Designing a minibinder against a bacterial immunity protein

How can a small helical protein hold a surface that is partly greasy and partly charged? This site on a contact-dependent growth inhibition immunity protein from Morganella psychrotolerans sets leucines and aromatic rings beside lysines, arginines and exposed backbone. A binder has to cover the former while offering the latter partners to replace the water it pushes away.

The target sequence is: MINLNSADNKEFKVAVDFNGDYYYFVTLFDYGLWLPDYTLDPIILTKDAEAIDLGASLKKAFFRSETTDTKSSYIFDHQENKINYEKNTKKIMALGGYKNKKAFFKNMKHCGVRQVNDLITIRPSNHVKLEAWSGECISETDCVTIPASASDEELGHAIIEGFSRCRGRQF

The starting binder, 85 residues long, is: MSRRRRDDARAEELIAQMEDMDDDEIEDFLEELSDEELEIVYRYLKRRFSDDGDDDSVELFFAFLLVIQVLFRRLNRRRGRRRRR

Co-folded model of the target and the binder:
């Protein structure tokens, strides 16, 4: 009876980060809130990735929300999330050759990428603390919008454009 | 609208007070809040991490999880009190 809403209500959310060396795609999961799962590795690409690879990775990251079982009863647990965040961050930094958080995060740009039905919206952010990005003062016109039917290459160019609109402090 | 703006301003004041606290201090601070104040902080943080907020602050995220934990404990205490009858 609500088939139109159920069948057409595709919603995905991914955090895409870029620190000048690597792209990181972090799938968010819908528990009534969109939450990361810090026990999962992000999809990682080098700075030399082509637009088509970025678009393909975004689609893979979206699809993970449908294929990955994250029914842990502790997804809301403060301590578990904090421990897992620190473990995951250390692992990722080691893979990239970063010796400290400042080197890893100081140039990090963050875009929130959301698909609702047939529209993808890429929202840039303002880098306000070493490990914090704010959507405050980011207008709808700052966002990049693109059809979900766009090619991988077109999506990748949209992601790159989203990063070009990011703002931030010097760290 | 004025109620939402007042509630958001109050939530921002409360969140600012937590800025230099460690986890134990934050938890104690949240436990001392009235039910109304805690709900105001919860709604504010939920919006910040929902579709329109798009904040990605790990410190604020962990504070949000502590708010949820405190709310859950209050709910359990109310269930315990009802069982006293």
């Amino acid at each position: 009876m609500i088939n139109l809403n159920s069948a057409d209500n595709k919603e995905f959310k991914v955090a895409v980060d870029f620190n000048g060396d690597y792209y990181y795609f972090v799938t968010l999961f819908d528990y009534g809130l969109w939450l990361p799962d810090y026990t999962l590795d992000p999809i990682i690409l080098t700075k030399d990735a082509e637009a088509i690879d970025l678009g393909a990775s975004l689609k893979k990251a979206f699809f993970r929300s449908e294929t990955t079982d994250t029914k842990s009863s502790y997804i809301f647990d403060h301590q578990e999330n904090k421990i897992n965040y620190e473990k995951n961050t250390k692992k990722i930094m080691a893979l990239g050759g970063y010796k400290n958080k400042k080197a890893f995060f100081k140039n990090m740009k963050h875009c929130g990428v959301r698909q609702v039905n047939d529209l993808i919206t890429i929202r840039p952010s303002n880098h306000v603390k070493l490990e914090a990005w704010s959507g405050e003062c980011i207008s709808e016109t700052d966002c990049v919008t693109i059809p979900a039917s766009a090619s991988d290459e077109e999506l990748g160019h949209a992601i790159i454009e989203g990063f070009s609109r990011c703002r931030g402090r010097q760290f | 609208m004025s109620r939402r703006r007042r509630d958001d301003a109050r939530a921002e004041e409360l969140i600012a007070q937590m800025e230099d606290m460690d986890d134990d201090e934050i938890e104690d601070f949240l436990e001392e809040l009235s039910d109304e104040e805690l709900e105001i902080v919860y709604r504010y943080l939920k919006r910040r991490f929902s579709d329109d907020g798009d904040d990605d602050s790990v410190e604020l995220f962990f504070a949000f999880l502590l708010v949820i934990q405190v709310l859950f404990r209050r709910l359990n205490r109310r269930r315990g009190r009802r069982r006293r009858r």

Every structure here is modelled, and every effect on binding is a computer's judgment of that model, with nothing measured. Each mutant is made from, and compared with, the best design so far, called the incumbent. Mutations are always in the binder.

What happens with Asp54 to Glu and Leu66 to Tyr together? Asp54, in the loop before helix 4, forms salt bridges with target Lys13 and Arg123, while Leu66 in helix 4 rests on target His78. The predicted effect is negative. Tyr66 still meets His78, but Glu54 trades the salt bridges for a backbone hydrogen bond with target Gly135, and binder Glu19 loses its bridge to target Lys129. The longer acid may fit poorly, though either mutation could be responsible.

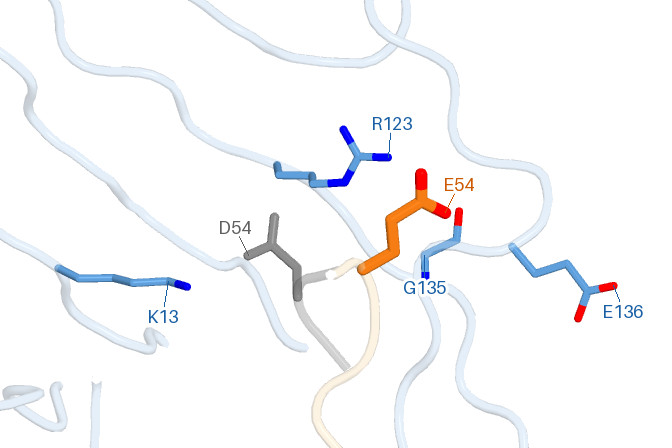
Asp54 to Glu near target Lys13, Arg123 and Gly135, with the old side chain gray, the new one orange and target residues blue. Throughout, dashed lines are the polar contacts of just the one model drawn; some don't hold up in repeat predictions, and the text doesn't count them.

What about Asp54 to Thr with Phe62 to Ala? Besides the salt-bridging aspartate, this replaces a helix 4 ring lying against target Asn81, Lys82 and Tyr85. The predicted effect is strongly negative, and the mutant has no reliable placement on the target. Losing charge and nonpolar bulk at once is a plausible cause, but their shares cannot be separated.

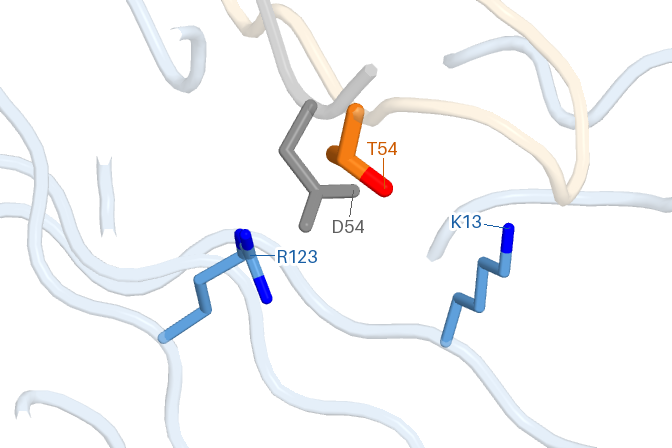
Asp54 to Thr, with target Lys13 and Arg123.

How does Leu65 to Pro fare? This helix 4 leucine nestles against target Phe76, His78 and Asn81. Here the predicted effect is large and negative, with no trustworthy bound structure. Proline lacks the backbone hydrogen a helix needs, so it probably distorts helix 4 as well as removing the leucine's packing.

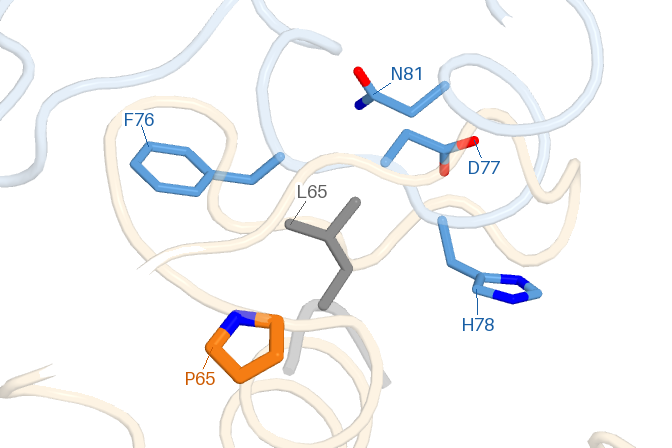
Leu65 to Pro, laid onto the earlier design's pose beside target Phe76, His78 and Asn81.

What does Val58 to Ile do? The valine, early in helix 4, touches target Tyr85 and Glu131. The predicted effect is positive, and this mutant becomes the incumbent. Ile58 keeps those neighbors, reaches target Tyr38 and adds a backbone hydrogen bond with Glu131. Its extra carbon probably fills spare room by the tyrosines.

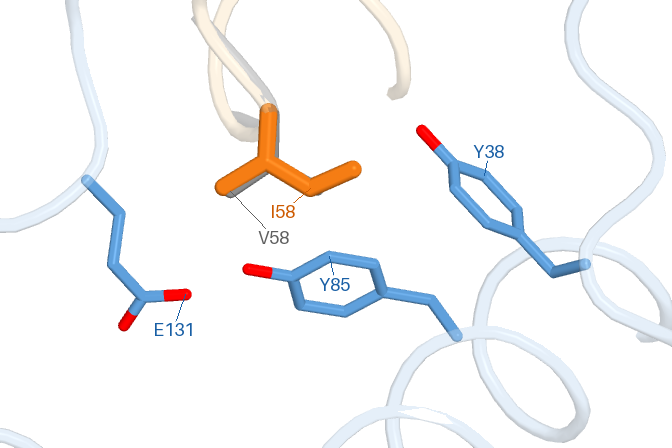
Val58 to Ile, with target Tyr38, Tyr85 and Glu131.

How about Asp23 to Ile? In helix 2, this aspartate leans on target His78 and pairs with target Lys82. The mutation has a negative predicted effect. Ile23 still touches His78 but cannot form a salt bridge, and binder Asp54 also loses its bridge to target Lys13. A new hydrogen bond from binder Gln69 to His78 apparently does not compensate.

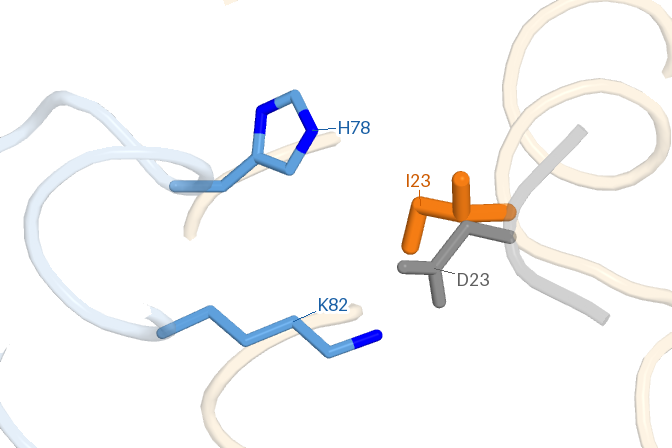
Asp23 to Ile, with target His78 and Lys82.

Does Glu12 to Met matter? This helix 1 residue has no lasting contact with the target. The predicted effect is neutral. Methionine finds no partner either, and although binder Gln69 now touches target His78, the incumbent stands.

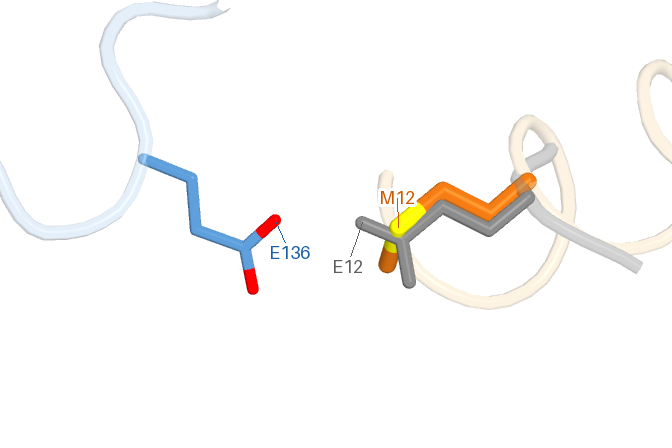
Glu12 to Met, with target Glu136.

What follows from Asp56 to Glu? The loop aspartate lies against target His110 and Trp133, hydrogen bonding to the histidine and, backbone to backbone, to the tryptophan. It also sits near the like charge of target Asp17. The predicted effect is negligible. Glu56 keeps the packing and backbone bond, escapes Asp17 and loses the His110 hydrogen bond, so gain and loss may cancel.

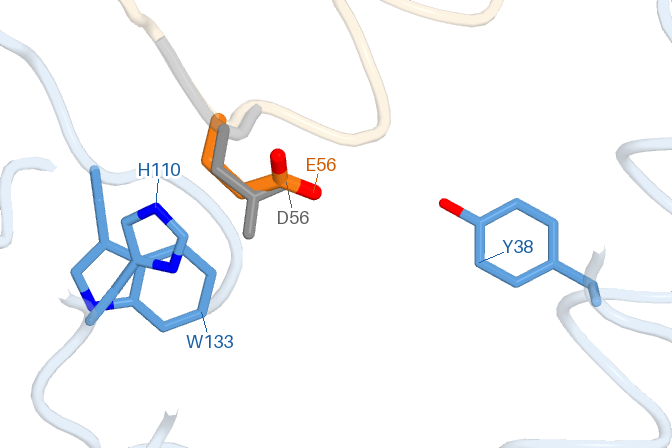
Asp56 to Glu, with target Tyr38, His110 and Trp133.

And Glu12 to Asn, at that helix 1 position with no steady partner? Predicted binding is essentially unchanged. Asparagine also stays clear of the target, which suggests that the interface is indifferent to this side chain.

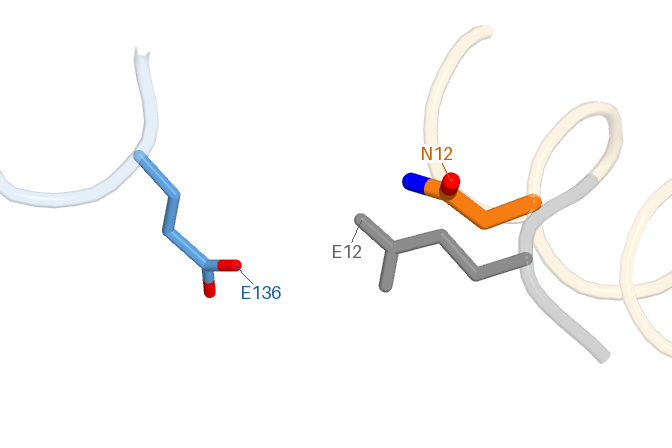
Glu12 to Asn, with target Glu136.

What comes of Ser50 to Asn? The serine, in helix 3, only grazes target Lys13. A positive predicted effect makes this mutant the incumbent. Asn50 settles against target Leu33 and Trp34, hydrogen bonds to the Trp34 backbone and uses its own backbone to bond with Lys13. The longer amide seems to reach polar groups that serine could not.

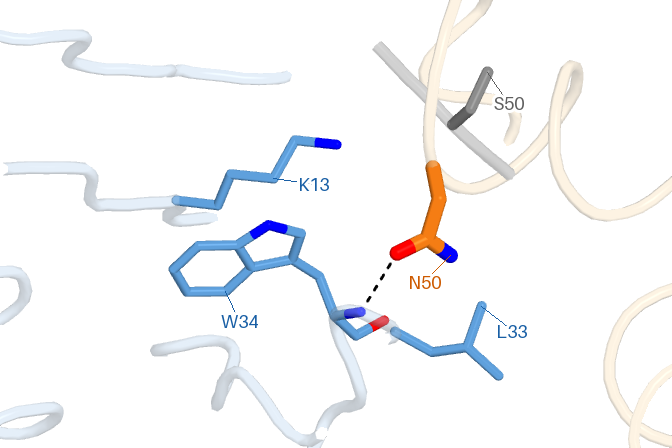
Ser50 to Asn, with target Lys13, Leu33 and Trp34.

What if Ser57 to Asn accompanies Phe62 to Leu? The loop serine touches target Ala132, and the phenylalanine covers target Asn81, Lys82 and Tyr85. Together their predicted effect is positive, and both are carried forward. Asn57 stays on Ala132, while Leu62 keeps Asn81 and Lys82 and meets target His78 in place of Tyr85. Binder Asp56 loses its hydrogen bond to target His110, and binder Ile58 lets go of target Glu131. Leucine may suit the target helix better, but the contacts do not clearly explain the gain, and neither mutation is tested alone.

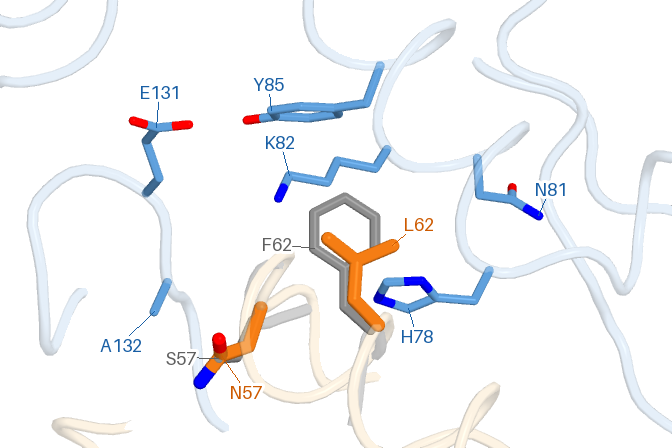
Phe62 to Leu and Ser57 to Asn, with target His78, Asn81, Lys82, Tyr85 and Ala132.

Where does Asp55 to Leu lead? This loop aspartate sits on target Ser134 and hydrogen bonds to the backbone of target Gly135. The predicted effect comes out negative. Leu55 merely brushes target His110 and Trp133, and binder Asp54 loses its hold on target Lys13 and Gly112. A side chain unable to hydrogen bond probably leaves the loop less well anchored.

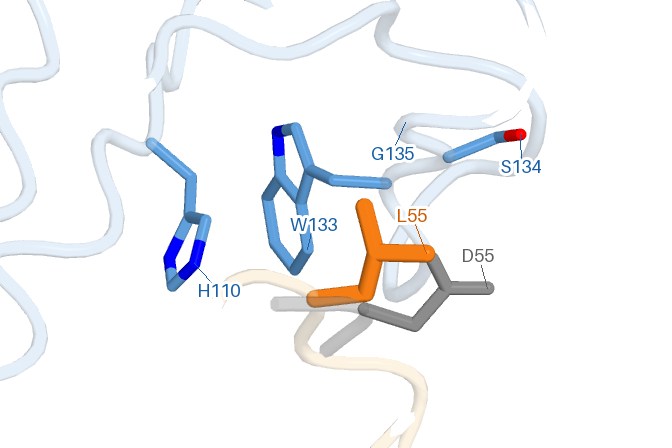
Asp55 to Leu, with target His110, Trp133, Ser134 and Gly135.

What of Phe49 to His with Asp55 to Glu? Phe49 in helix 3 hardly reaches target Lys13, and Asp55 holds target Ser134 and Gly135. The net predicted effect is neutral, so neither is kept. His49 bonds to the backbone of target Trp34, while Glu55 forms a salt bridge with Lys13 and a hydrogen bond with target His110. Binder Asp54 loses its bonds to those same residues, so the loop seems to swap partners with little overall gain.

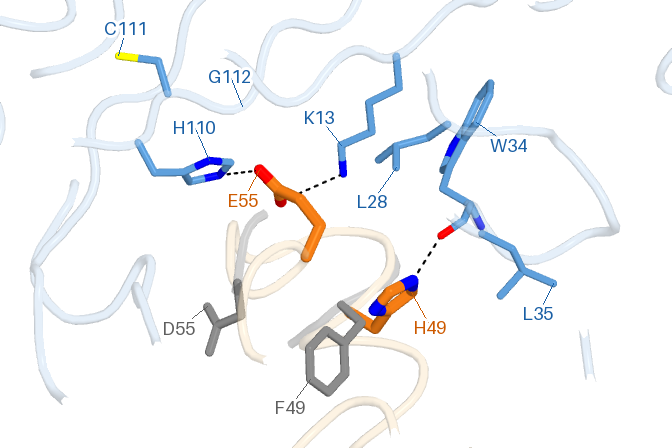
Asp55 to Glu and Phe49 to His, with target Lys13, Trp34 and His110.

Do Glu39 to Met and Phe72 to Trp make a difference? They lie in helices 3 and 4, and neither original residue steadily touches the target. No appreciable effect is predicted. The replacements also stay out of contact, which likely explains it.

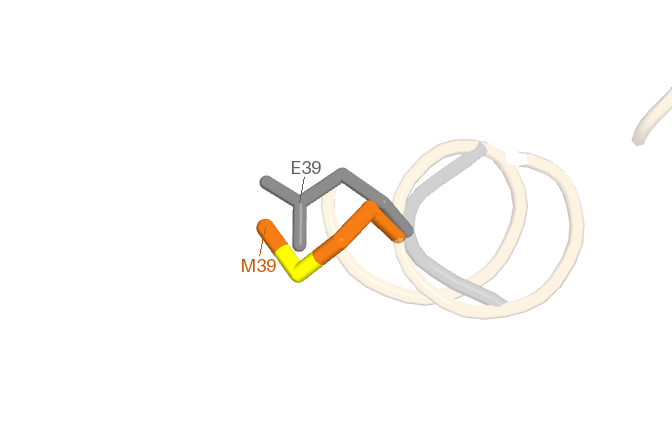
Glu39 to Met, with no target residue close enough to draw.

What results from Leu65 to Ala with Leu66 to Val? Both leucines contact target His78, and Leu65 also meets target Phe76 and Asn81. The predicted effect is sharply negative, leaving no dependable model of the complex. Alanine favors helices, so lost packing is a likelier cause than a kink, although the valine may share the blame.

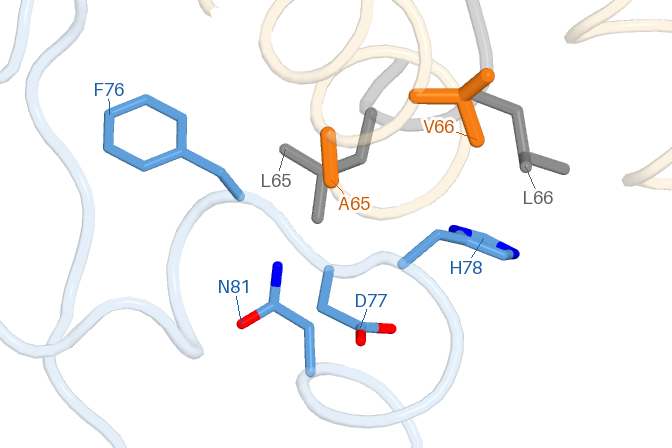
Leu65 to Ala and Leu66 to Val, with target Phe76, His78 and Asn81.

How does Phe61 to Leu compare? This helix 4 ring spans target Leu35, Pro36 and Tyr38. Its replacement has a negative predicted effect. Leu61 retains Pro36 and Tyr38 but misses Leu35, suggesting that the patch needs the ring's breadth.

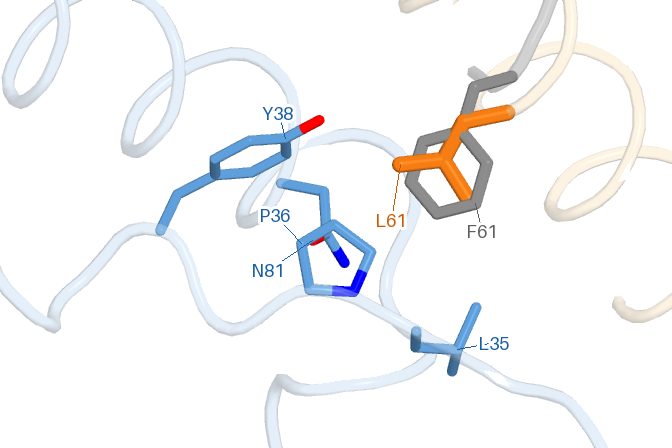
Phe61 to Leu, with target Leu35, Pro36 and Tyr38.

What does Phe72 to Trp do alone, starting from a ring with no stable target contact? The predicted effect is again neutral. The larger ring gains no partner, probably because it lies outside the interface.

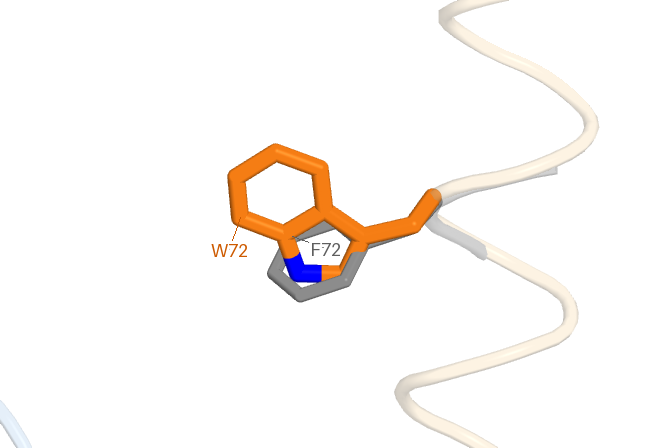
Phe72 to Trp, with no target residue near enough to show.

Which design comes out best? It carries Ser50 to Asn, Ser57 to Asn, Val58 to Ile and Phe62 to Leu. Its predicted binding is far better than the starting binder's, and its interface is modelled with confidence.

Its sequence is: MSRRRRDDARAEELIAQMEDMDDDEIEDFLEELSDEELEIVYRYLKRRFNDDGDDDNIELFLAFLLVIQVLFRRLNRRRGRRRRR

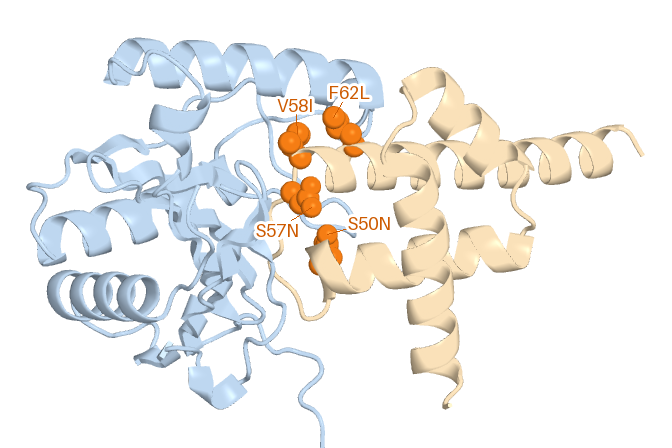
The final complex, with the target pale blue, the binder pale orange and side chains that differ from the start as orange spheres.

So what does this target want? The predictions favor a nonpolar face on binder helix 4: isoleucine at 58 against target Tyr38 and Tyr85, phenylalanine at 61 over target Leu35 and Pro36, and leucines at 62, 65 and 66 around target His78. Leu62 is supported only in company with Asn57.

Around that face they favor polar anchors: binder Asp23 for target Lys82, Asn50 for the backbone of target Trp34, and an acidic loop at 54 to 56 along target Lys13, His110 and Trp133 to Gly135. Glutamate is tolerated at 56, and at 55 alongside His49, whereas both mutants that replace Asp54, each with a second mutation, fare worse. The predictions argue against greasy residues at 23 or 55, proline at 65, and shrinking Phe61 or the Leu65 and Leu66 pair. Changes tried away from the interface, at 12, 39 and 72, offer no predicted gain.